Reading a binder for the YueH-like protein, one replacement at a time

The target is a YueH-like protein from Bacillaceae; the sequence shown may be one domain of it: MKIRKNFLEGLEQKVYIYENKKEEFFLIAVPAIEWSYSFLYQDEEIQSKLLHSLMERVPLETAETLSSRIVQWTTEM

The starting binder is an antibody Fv, heavy chain then light chain, with residues numbered sequentially along each chain: VH: EVQLVESGGGLVQPGGSLRLSCAASGFTSSKLNMHWVRQAPGKGLEWVASIFPSINRKSYADSVKGRFTISADTSKNTAYLQMNSLRAEDTAVYYCARVEFGDSENYDDDNSEIYWGQGTLVTVSS VL: DIQMTQSPSSLSASVGDRVTITCRASQSFVYNLAWYQQKPGKAPKLLIYSASNLQSGVPSRFSGSRSGTDFTLTISSLQPEDFATYYCQQDYSMKWTFGQGTKVEIK

This is the structural model for those sequences.
């Protein structure tokens, strides 16, 4: 499991990334915004799905940034 | 010193095939996420393909789907672009590029580096 | 698919001029918009990432901004070394898209 940091208006948000390589999936948790999401390595349109889920918790620009960072972090784990 | 070096360009006839290589050296990470970008003479930049080996994902521009295949050999720190059924419009300088991020568990900024090779010329002509 | 419409396609300017280049995304969910500078025979050089963040080693006369789906690169006072072609680029759903480019020429 890896921990990443995201800053929203000067507030640190920890992003917890669990990877299961055998079952080929990720579980993402951001406790500060009470949000979690799981997806498979091969899930299509995952950045859009993350974006729309995050928009229920945070403003659009934050959701855009965080969904992009999650995709980037999970493709480089 | 971090370096990306493309090779394998040359002259090929329409309908032919060519394999490009992108050798990475000097990177602290063994991850081999790689991107191919081409530029036709006097034209703009065009993304071609990307590979993400850790999640076994590849993506392609519509203009090359079905004809080009991106691959990686992490033991050689090298990515490849296999180009089949080449057309005159595939004539371009082909660059490889790599985005690098820290791999610390406490990575806490979005600062990134992007590295480009020198380019390799592919000419598709009768 | 996301399209990036860059304008103008070319411009002529003098040293010291303020130069503005615009890139419009076809969809409202564009991220990781980057600005690149390219000189003839060279690989692209990253100037701006994430719409507004200045890359290390890039002079402060370069800046980027966003309003909705409109992204702007500004050079506050054009220098002789800034005559080049500029591209916007976005990364979304593991695909990259470049704008058509803007050639900045000496007047």
């Amino acid at each position: 499991m890896k921990i990443r940091k995201n800053f929203l208006e000067g507030l640190e948000q920890k992003v917890y990334i669990y990877e299961n390589k055998k079952e080929e999936f990720f579980l993402i948790a951001v406790p500060a915004i009470e949000w979690s999401y799981s997806f498979l390595y091969q899930d299509e349109e995952i950045q859009s799905k993350l974006l729309h889920s995050l928009m229920e918790r945070v403003p659009l620009e934050t959701a855009e940034t965080l969904s992009s960072r999650i995709v980037q972090w999970t493709t480089e784990m | 010193e971090v370096q990306l070096v493309e090779s394998g360009g040359g002259l090929v006839q329409p309908g032919g095939s060519l394999r490009l290589s992108c050798a990475a050296s000097g990177f602290t990470s063994s991850k081999l996420n790689m991107h191919w970008v081409r530029q036709a003479p006097g034209k703009g930049l065009e993304w071609v393909a990307s590979i993400f080996p850790s999640i076994n994902r590849k993506s392609y521009a519509d203009s090359v789907k079905g004809r080009f295949t991106i691959s990686a050999d992490t033991s050689k720190n090298t990515a490849y672009l296999q180009m089949n059924s080449l057309r005159a419009e595939d004539t371009a300088v082909y660059y490889c590029a790599r985005v690098e991020f820290g791999d610390s568990e406490n990575y806490d900024d979005d600062n990134s580096e992007i590295y480009w090779g020198q380019g390799t010329l592919v000419t598709v002509s009768s | 698919d996301i399209q990036m419409t860059q304008s103008p396609s070319s411009l002529s300017a003098s040293v010291g001029d303020r130069v503005t280049i615009t890139c419009r995304a076809s969809q409202s969910f564009v991220y990781n918009l980057a600005w690149y500078q390219q000189k003839p025979g060279k690989a692209p050089k990253l100037l701006i990432y994430s719409a507004s963040n200045l890359q290390s080693g890039v002079p402060s006369r370069f800046s980027g901004s966003r309003s909705g789906t409109d992204f702007t690169l500004t050079i506050s006072s054009l220098q002789p070394e800034d005559f080049a072609t500029y591209y916007c680029q976005q990364d979304y759903s593991m695909k990259w898209t470049f704008g058509q480019g803007t050639k900045v020429e000496i007047k």

Every structure and every outcome described here is a model's prediction, not an experimental result.

1. The first round makes two heavy-chain replacements, N56→K in CDR-H2 and F101→Y in CDR-H3. Bottom line on N56→K with F101→Y: improved binding, as predicted. Both carry forward into a new incumbent. N56 has no steady contact with the target, whereas K56 lies against E24, on a target strand, and forms a salt bridge with it; its backbone also hydrogen-bonds to Q42. F101 sits against E76, and Y101 touches both Q72 and E76. The likely gain at position 56 is a positive charge meeting a negative one, though the pose also shifts and the two replacements aren't separated.

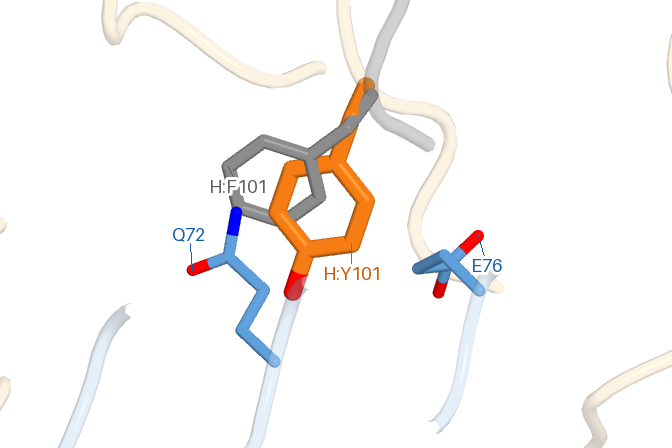
Heavy F101→Y beside target residues Q72 and E76, with the old side chain in gray, the new one in orange and the target's residues in blue. Dashes in these pictures mark polar contacts in a single prediction; a bond that most other predictions lack is treated as absent in the text.

2. Next come heavy R57→L in CDR-H2 and heavy D108→E in CDR-H3. Judged against the incumbent, R57→L with D108→E is predicted to confer far weaker binding to the target, so neither is kept. R57 reaches a target loop, where its side chain hydrogen-bonds to the backbone of Y41 and D43 and forms a salt bridge with E44. L57 only grazes Y41 and Q42. E108 still rests on F7, as D108 does, and K31 gains a bond to the backbone of E76. The loss of arginine's charge beside E44 is the more visible damage, but the pairing leaves some doubt.

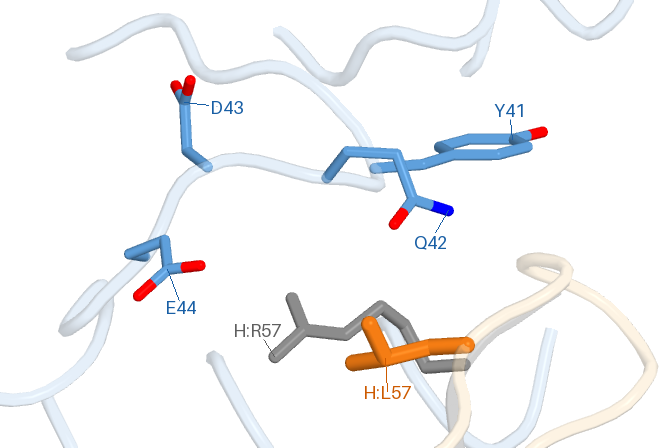
Heavy R57→L beside target residues Y41, Q42, D43 and E44.

3. This round pairs heavy S54→N in CDR-H2 with light S93→N in CDR-L3. S54→N with S93→N is likely, relative to the incumbent, beneficial for binding the target, and both replacements are carried forward. S54 bonds to the backbone of T75; N54 moves on to the backbone of M77, at the target's C-terminal end, and touches that residue too. In the light chain, S93 offers only a backbone hydrogen bond to Q47. N93 keeps it, and its side chain adds bonds to S48 and to the backbone of Q47 and S48, plus contact with E45. Asparagine's longer polar side chain probably suits this polar stretch, although the credit is shared.

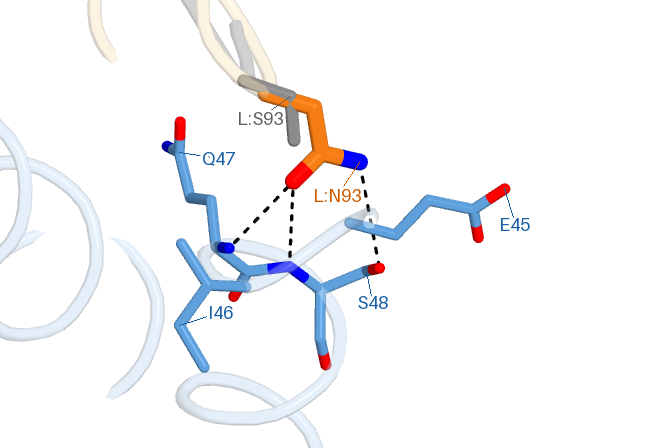
Light S93→N beside target residues E45, I46, Q47 and S48.

4. Two heavy-chain positions change here: K31→R in CDR-H1 and R57→V in CDR-H2. With K31→R and R57→V in place, the target is predicted to be engaged far worse than by the incumbent, which stands. K31 lies against E76 and bonds to its backbone. R31 instead forms a salt bridge with E19 but comes close to K21, which carries the same charge. V57 has no steady contact, so the links to Y41, D43 and E44 are gone. An uncharged valine can't replace the salt bridge to E44, which may be part of the problem; the whole pose differs, so the blame can't be divided.

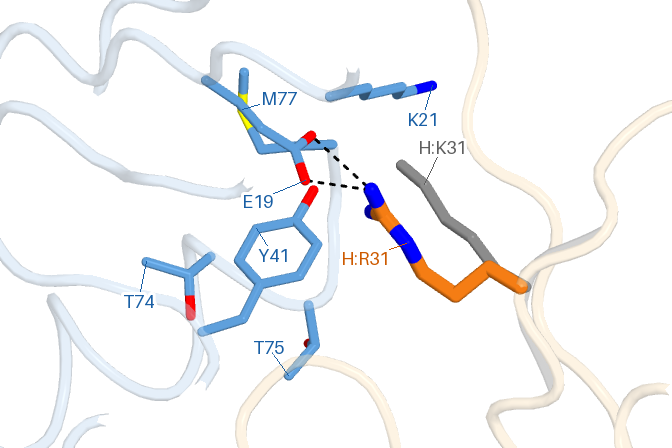
Heavy K31→R beside target residues E19, K21, Y41, T74, T75 and M77, with the old binder laid onto the new pose.

5. Now heavy N33→A in CDR-H1 is tried with light F29→W in CDR-L1. Relative to the incumbent, N33→A with F29→W makes the binder a poorer binder of the target, according to the model, and both are dropped. N33 holds the backbone of T75 with a side-chain hydrogen bond; A33 has no steady contact. N54 partly compensates with bonds to the backbone of T74 and T75. F29 sits against L51 and E64 on the target's helices, while W29 covers L51 and H52. Alanine has no polar group to replace asparagine's bond, a plausible cause, but the tryptophan isn't cleared.

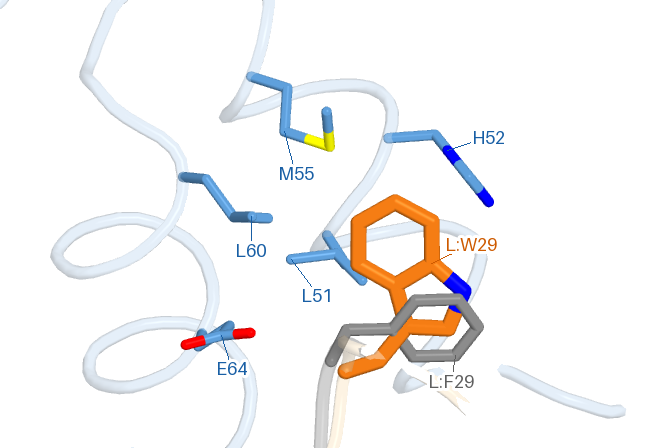
Light F29→W beside target residues L51, H52, M55, L60 and E64.

6. The pair here is heavy F52→V in CDR-H2 and light N32→I in CDR-L1. With F52→V and N32→I, the hold of the binder on the target is expected to loosen, and the incumbent remains. V52 still touches T75, as F52 does, and I32 settles against S68, which N32 only brushes. Y107 gains contact with T65 and R69, and Y92 gains a hydrogen bond to S48. Against that, I55 loses T75 and R57 loses its bond to the backbone of Y41. Valine is smaller than phenylalanine and may support its neighbors less well, but the contacts don't settle which replacement costs more.

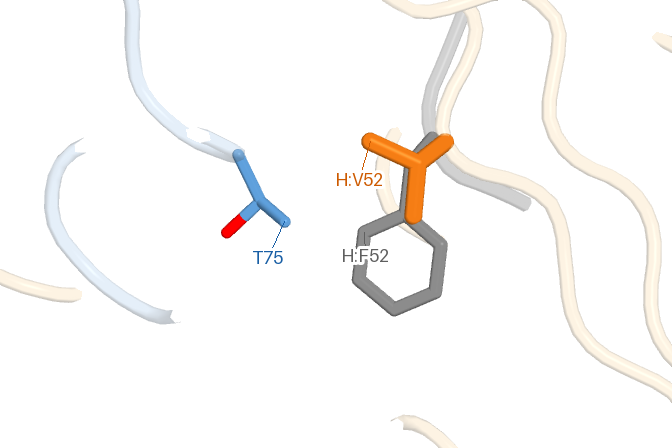
Heavy F52→V beside target residue T75.

7. Heavy I55→P in CDR-H2 is combined with heavy Y107→S in CDR-H3. Bottom line on I55→P with Y107→S: predicted binding is about the same, and the incumbent is retained. I55 sits against F26, Y41 and T75, and P55 touches the same three residues. Y107 only skims I3 and K5, and S107 does little more at K5 and F7. Elsewhere, N54 gains a bond to E19 while K31 loses its bond to the backbone of E76. Proline is also nonpolar, which may be why it keeps this patch covered.

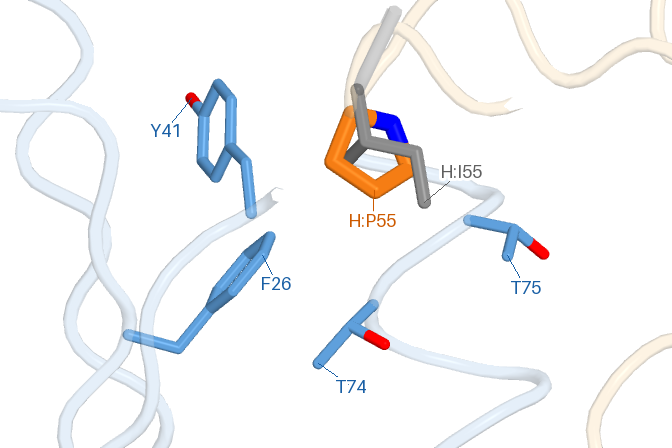
Heavy I55→P beside target residues F26, Y41, T74 and T75.

8. This round changes heavy D103→Y in CDR-H3 and light Y31→T in CDR-L1. Judged against the incumbent, D103→Y with Y31→T is predicted to confer improved binding to the target, so both join the design. D103 has no steady contact. Y103 hydrogen-bonds to Q72 and E76 and lies against W73, all on one target helix. T31 gives up Y31's contact with T65 but keeps E64 and S68 and adds a hydrogen bond to Q47. K31 loses its bond to the backbone of E76. Tyrosine offers both an aromatic ring and a polar hydroxyl, a good match for this mixed surface, though the threonine may also contribute.

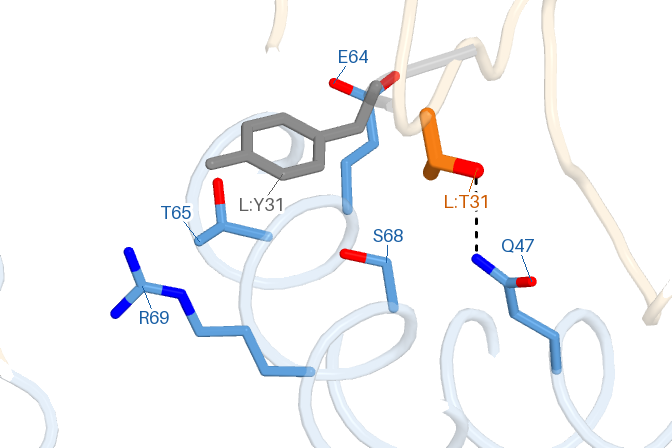
Light Y31→T beside target residues Q47, E64, T65, S68 and R69.

9. Heavy I55→L in CDR-H2 is paired with light N32→D in CDR-L1. I55→L with N32→D is likely, relative to the incumbent, strongly detrimental to binding the target, and neither is adopted. In the incumbent, I55 covers F26, Y41 and T75, while N32 barely reaches S68. The model doesn't settle on a trustworthy arrangement for the variant, so there are no new contacts to compare. Leucine and isoleucine are close in size and character, and nothing here explains the size of the drop.

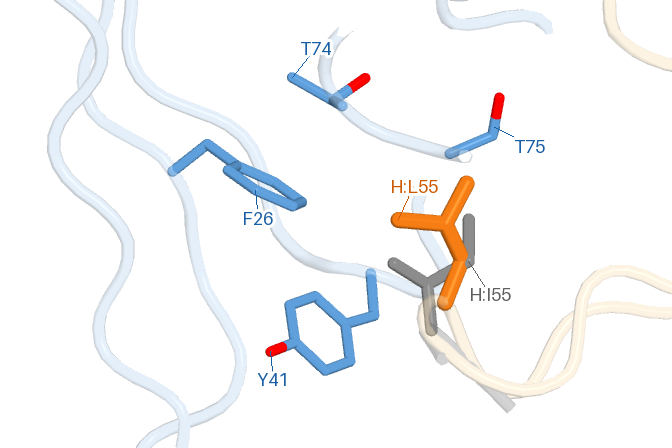
Heavy I55→L beside target residues F26, Y41, T74 and T75, with the variant laid onto the earlier design's pose.

10. Heavy E105→P in CDR-H3 and light V30→S in CDR-L1 are tested together. With E105→P and V30→S in place, the target is predicted to be engaged about as well as by the incumbent, which is left unchanged. Neither E105 nor P105 has a steady contact. V30 makes a backbone hydrogen bond to E64; S30 loses it and only brushes Q47, and F29 drops its contact with H52. The model seems to tolerate these small losses, perhaps because nearby light-chain contacts remain.

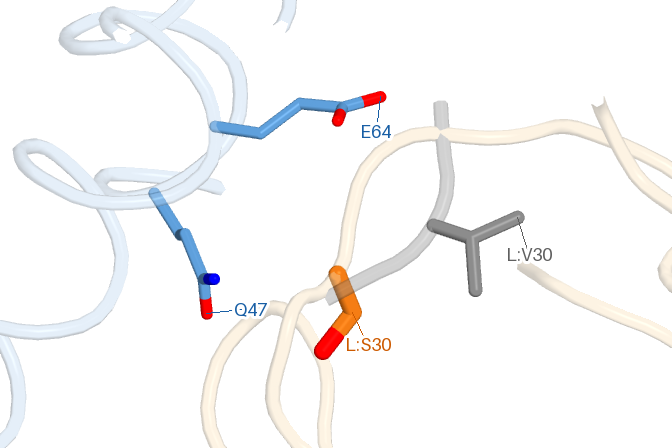
Light V30→S beside target residues Q47 and E64.

11. Heavy E105→P returns, this time with light M94→F in CDR-L3. Relative to the incumbent, E105→P with M94→F makes the binder a far poorer binder of the target, by the model's estimate, and neither is kept. M94 rests on V71 and T75. F94 keeps V71, trades T75 for Q72 and adds a backbone hydrogen bond there, but the pose as a whole is different. Since E105→P costs little in the previous round, suspicion falls on M94→F; a rigid aromatic ring may fit less easily than flexible methionine.

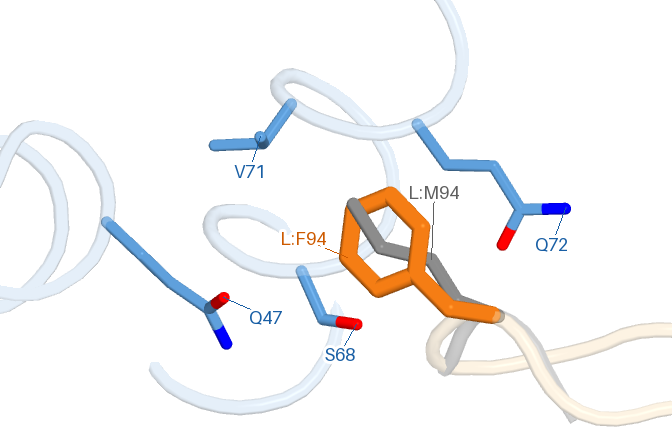
Light M94→F beside target residues Q47, S68, V71 and Q72, with the old binder laid onto the new pose.

12. Heavy D108→S in CDR-H3 is joined by light Y92→F in CDR-L3. With D108→S and Y92→F, the hold of the binder on the target is predicted to be essentially unchanged, and the incumbent stays. D108 touches F7 on a target strand, while S108 only grazes R69. F92 keeps Y92's contacts with Q47 and S48. The two side chains differ only by a hydroxyl, which seems dispensable here.

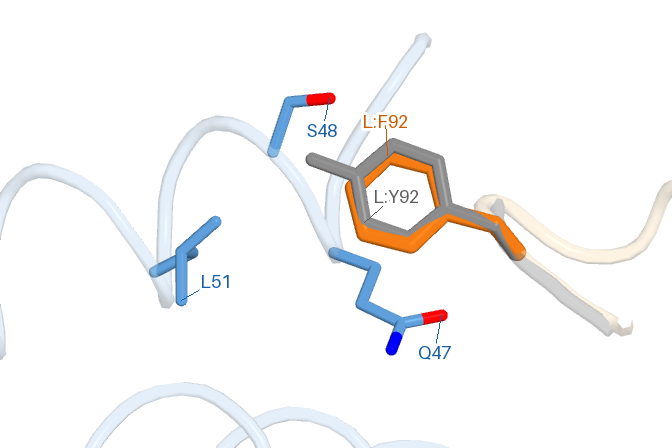
Light Y92→F beside target residues Q47, S48 and L51.

13. Heavy R57→V appears again, now with light F29→R in CDR-L1. Bottom line on R57→V with F29→R: much poorer binding, as modelled, and both are set aside. V57 barely meets V71, and the bonds to the backbone of Y41 and D43 and the salt bridge with E44 all disappear. F29 covers L51 and H52; R29 has only a backbone hydrogen bond to R69. Two kinds of contact are lost at once, one charged and one aromatic, and with the pose also changed their costs can't be told apart.

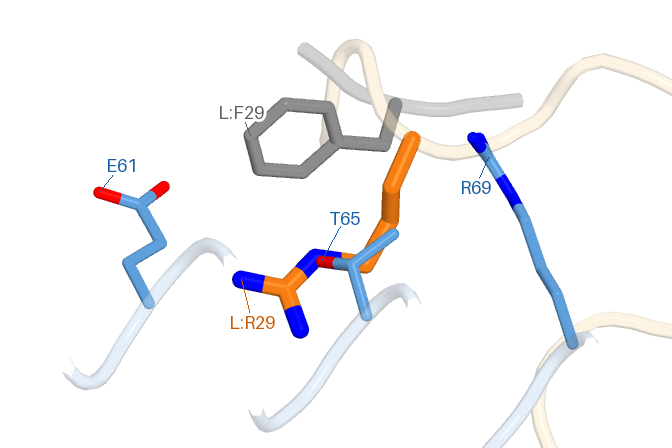
Light F29→R beside target residues E61, T65 and R69, with the old binder laid onto the new pose.

14. The next pair is heavy D108→Q in CDR-H3 and light N93→P in CDR-L3. Judged against the incumbent, D108→Q with N93→P is predicted to confer far weaker binding to the target, so the incumbent holds. Q108 keeps F7 and adds a backbone hydrogen bond to R69. P93 has no steady contact, losing every bond N93 makes to Q47 and S48. K31 gains contacts at E76 and M77, while F29 loses H52 and M94 loses V71. Proline lacks asparagine's polar side chain, which probably accounts for much of the harm.

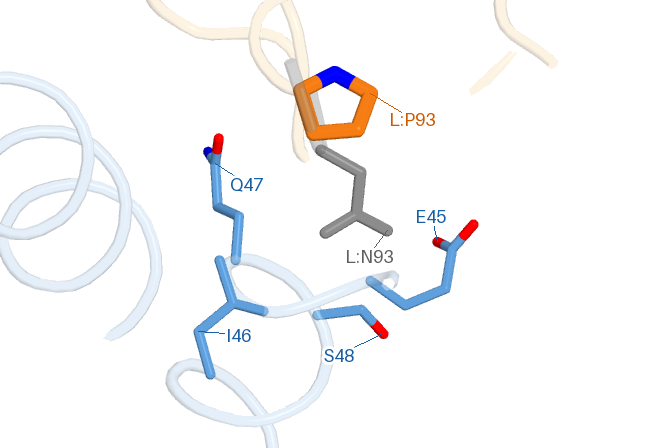
Light N93→P beside target residues E45, I46, Q47 and S48.

15. Heavy N106→Q in CDR-H3 is tried with light N93→G in CDR-L3. N106→Q with N93→G is likely, relative to the incumbent, detrimental to binding the target, and neither goes forward. N106 only brushes K5 and F7, and Q106 has no steady contact. G93 retains the backbone hydrogen bond to Q47 but loses the side-chain bonds to S48 and to the backbone of Q47 and S48. Y92 gains a bond to the backbone of S48 yet no longer rests on it, and F29 loses H52. Glycine has no side chain to make those polar bonds, a likely part of the cost.

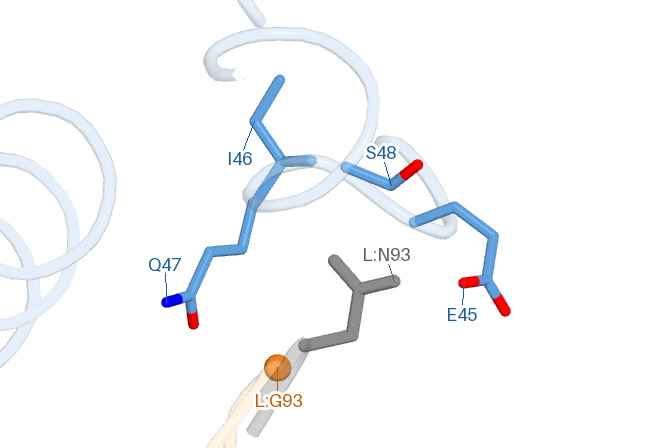
Light N93→G beside target residues E45, I46, Q47 and S48.

16. Two light-chain replacements are made here, T31→F in CDR-L1 and Y92→V in CDR-L3. With T31→F and Y92→V in place, the target is predicted to be engaged about as well as by the incumbent, which is not replaced. T31 hydrogen-bonds to Q47 and touches E64 and S68; F31 gives up that bond but lies against Q47, L51 and E64. V92 only grazes Q47, and M94 loses V71, while N93 gains a bond to the backbone of I46. The larger phenylalanine may make up for what the smaller valine gives away.

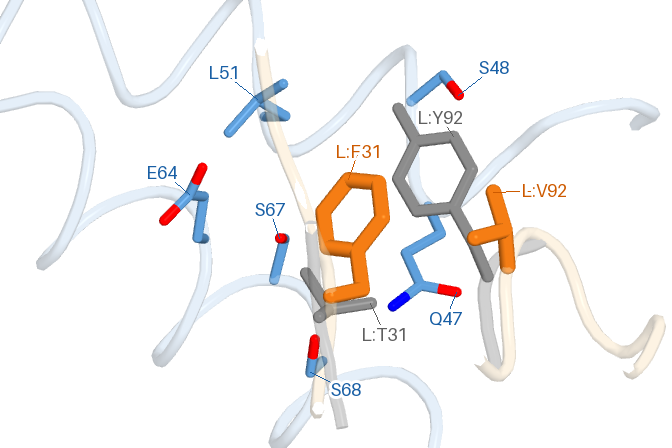
Light T31→F and Y92→V beside target residues Q47, S48, L51, E64, S67 and S68.

The best design is therefore the incumbent set in round 8, predicted to bind far better than the start. It carries heavy S54→N, N56→K, F101→Y and D103→Y, with light Y31→T and S93→N: VH: EVQLVESGGGLVQPGGSLRLSCAASGFTSSKLNMHWVRQAPGKGLEWVASIFPNIKRKSYADSVKGRFTISADTSKNTAYLQMNSLRAEDTAVYYCARVEYGYSENYDDDNSEIYWGQGTLVTVSS VL: DIQMTQSPSSLSASVGDRVTITCRASQSFVTNLAWYQQKPGKAPKLLIYSASNLQSGVPSRFSGSRSGTDFTLTISSLQPEDFATYYCQQDYNMKWTFGQGTKVEIK

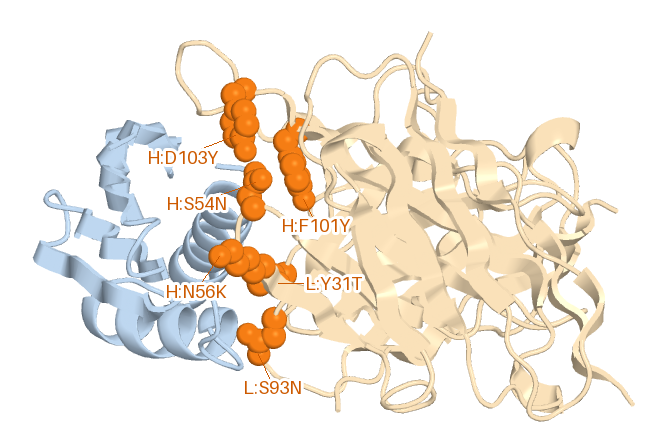
The whole final complex, with the target in pale blue, the binder in pale orange and the side chains that differ from the start as orange spheres.

What does this target want from a binder? On the heavy chain, the predictions favor positive charge facing its acidic residues: K56 at E24 and R57 at E44. All three rounds that replace R57 with a nonpolar residue fall far behind, though always with a second replacement. Tyrosines at 101 and 103 suit the helix carrying Q72, W73 and E76, and a polar N33 looks useful at the backbone of T75. Position 55 calls for caution: proline is tolerated, while leucine appears in a round that fails badly.

On the light chain, N93 is the clearest preference, since its polar side chain serves Q47 and S48, and both proline and glycine come with losses. An aromatic F29 over L51 and H52 seems worth keeping, as does M94 near V71. Positions 31 and 92 look more forgiving. What the predictions advise against is removing charge at R57, removing the polar side chain at N93, or putting a bulky ring at M94.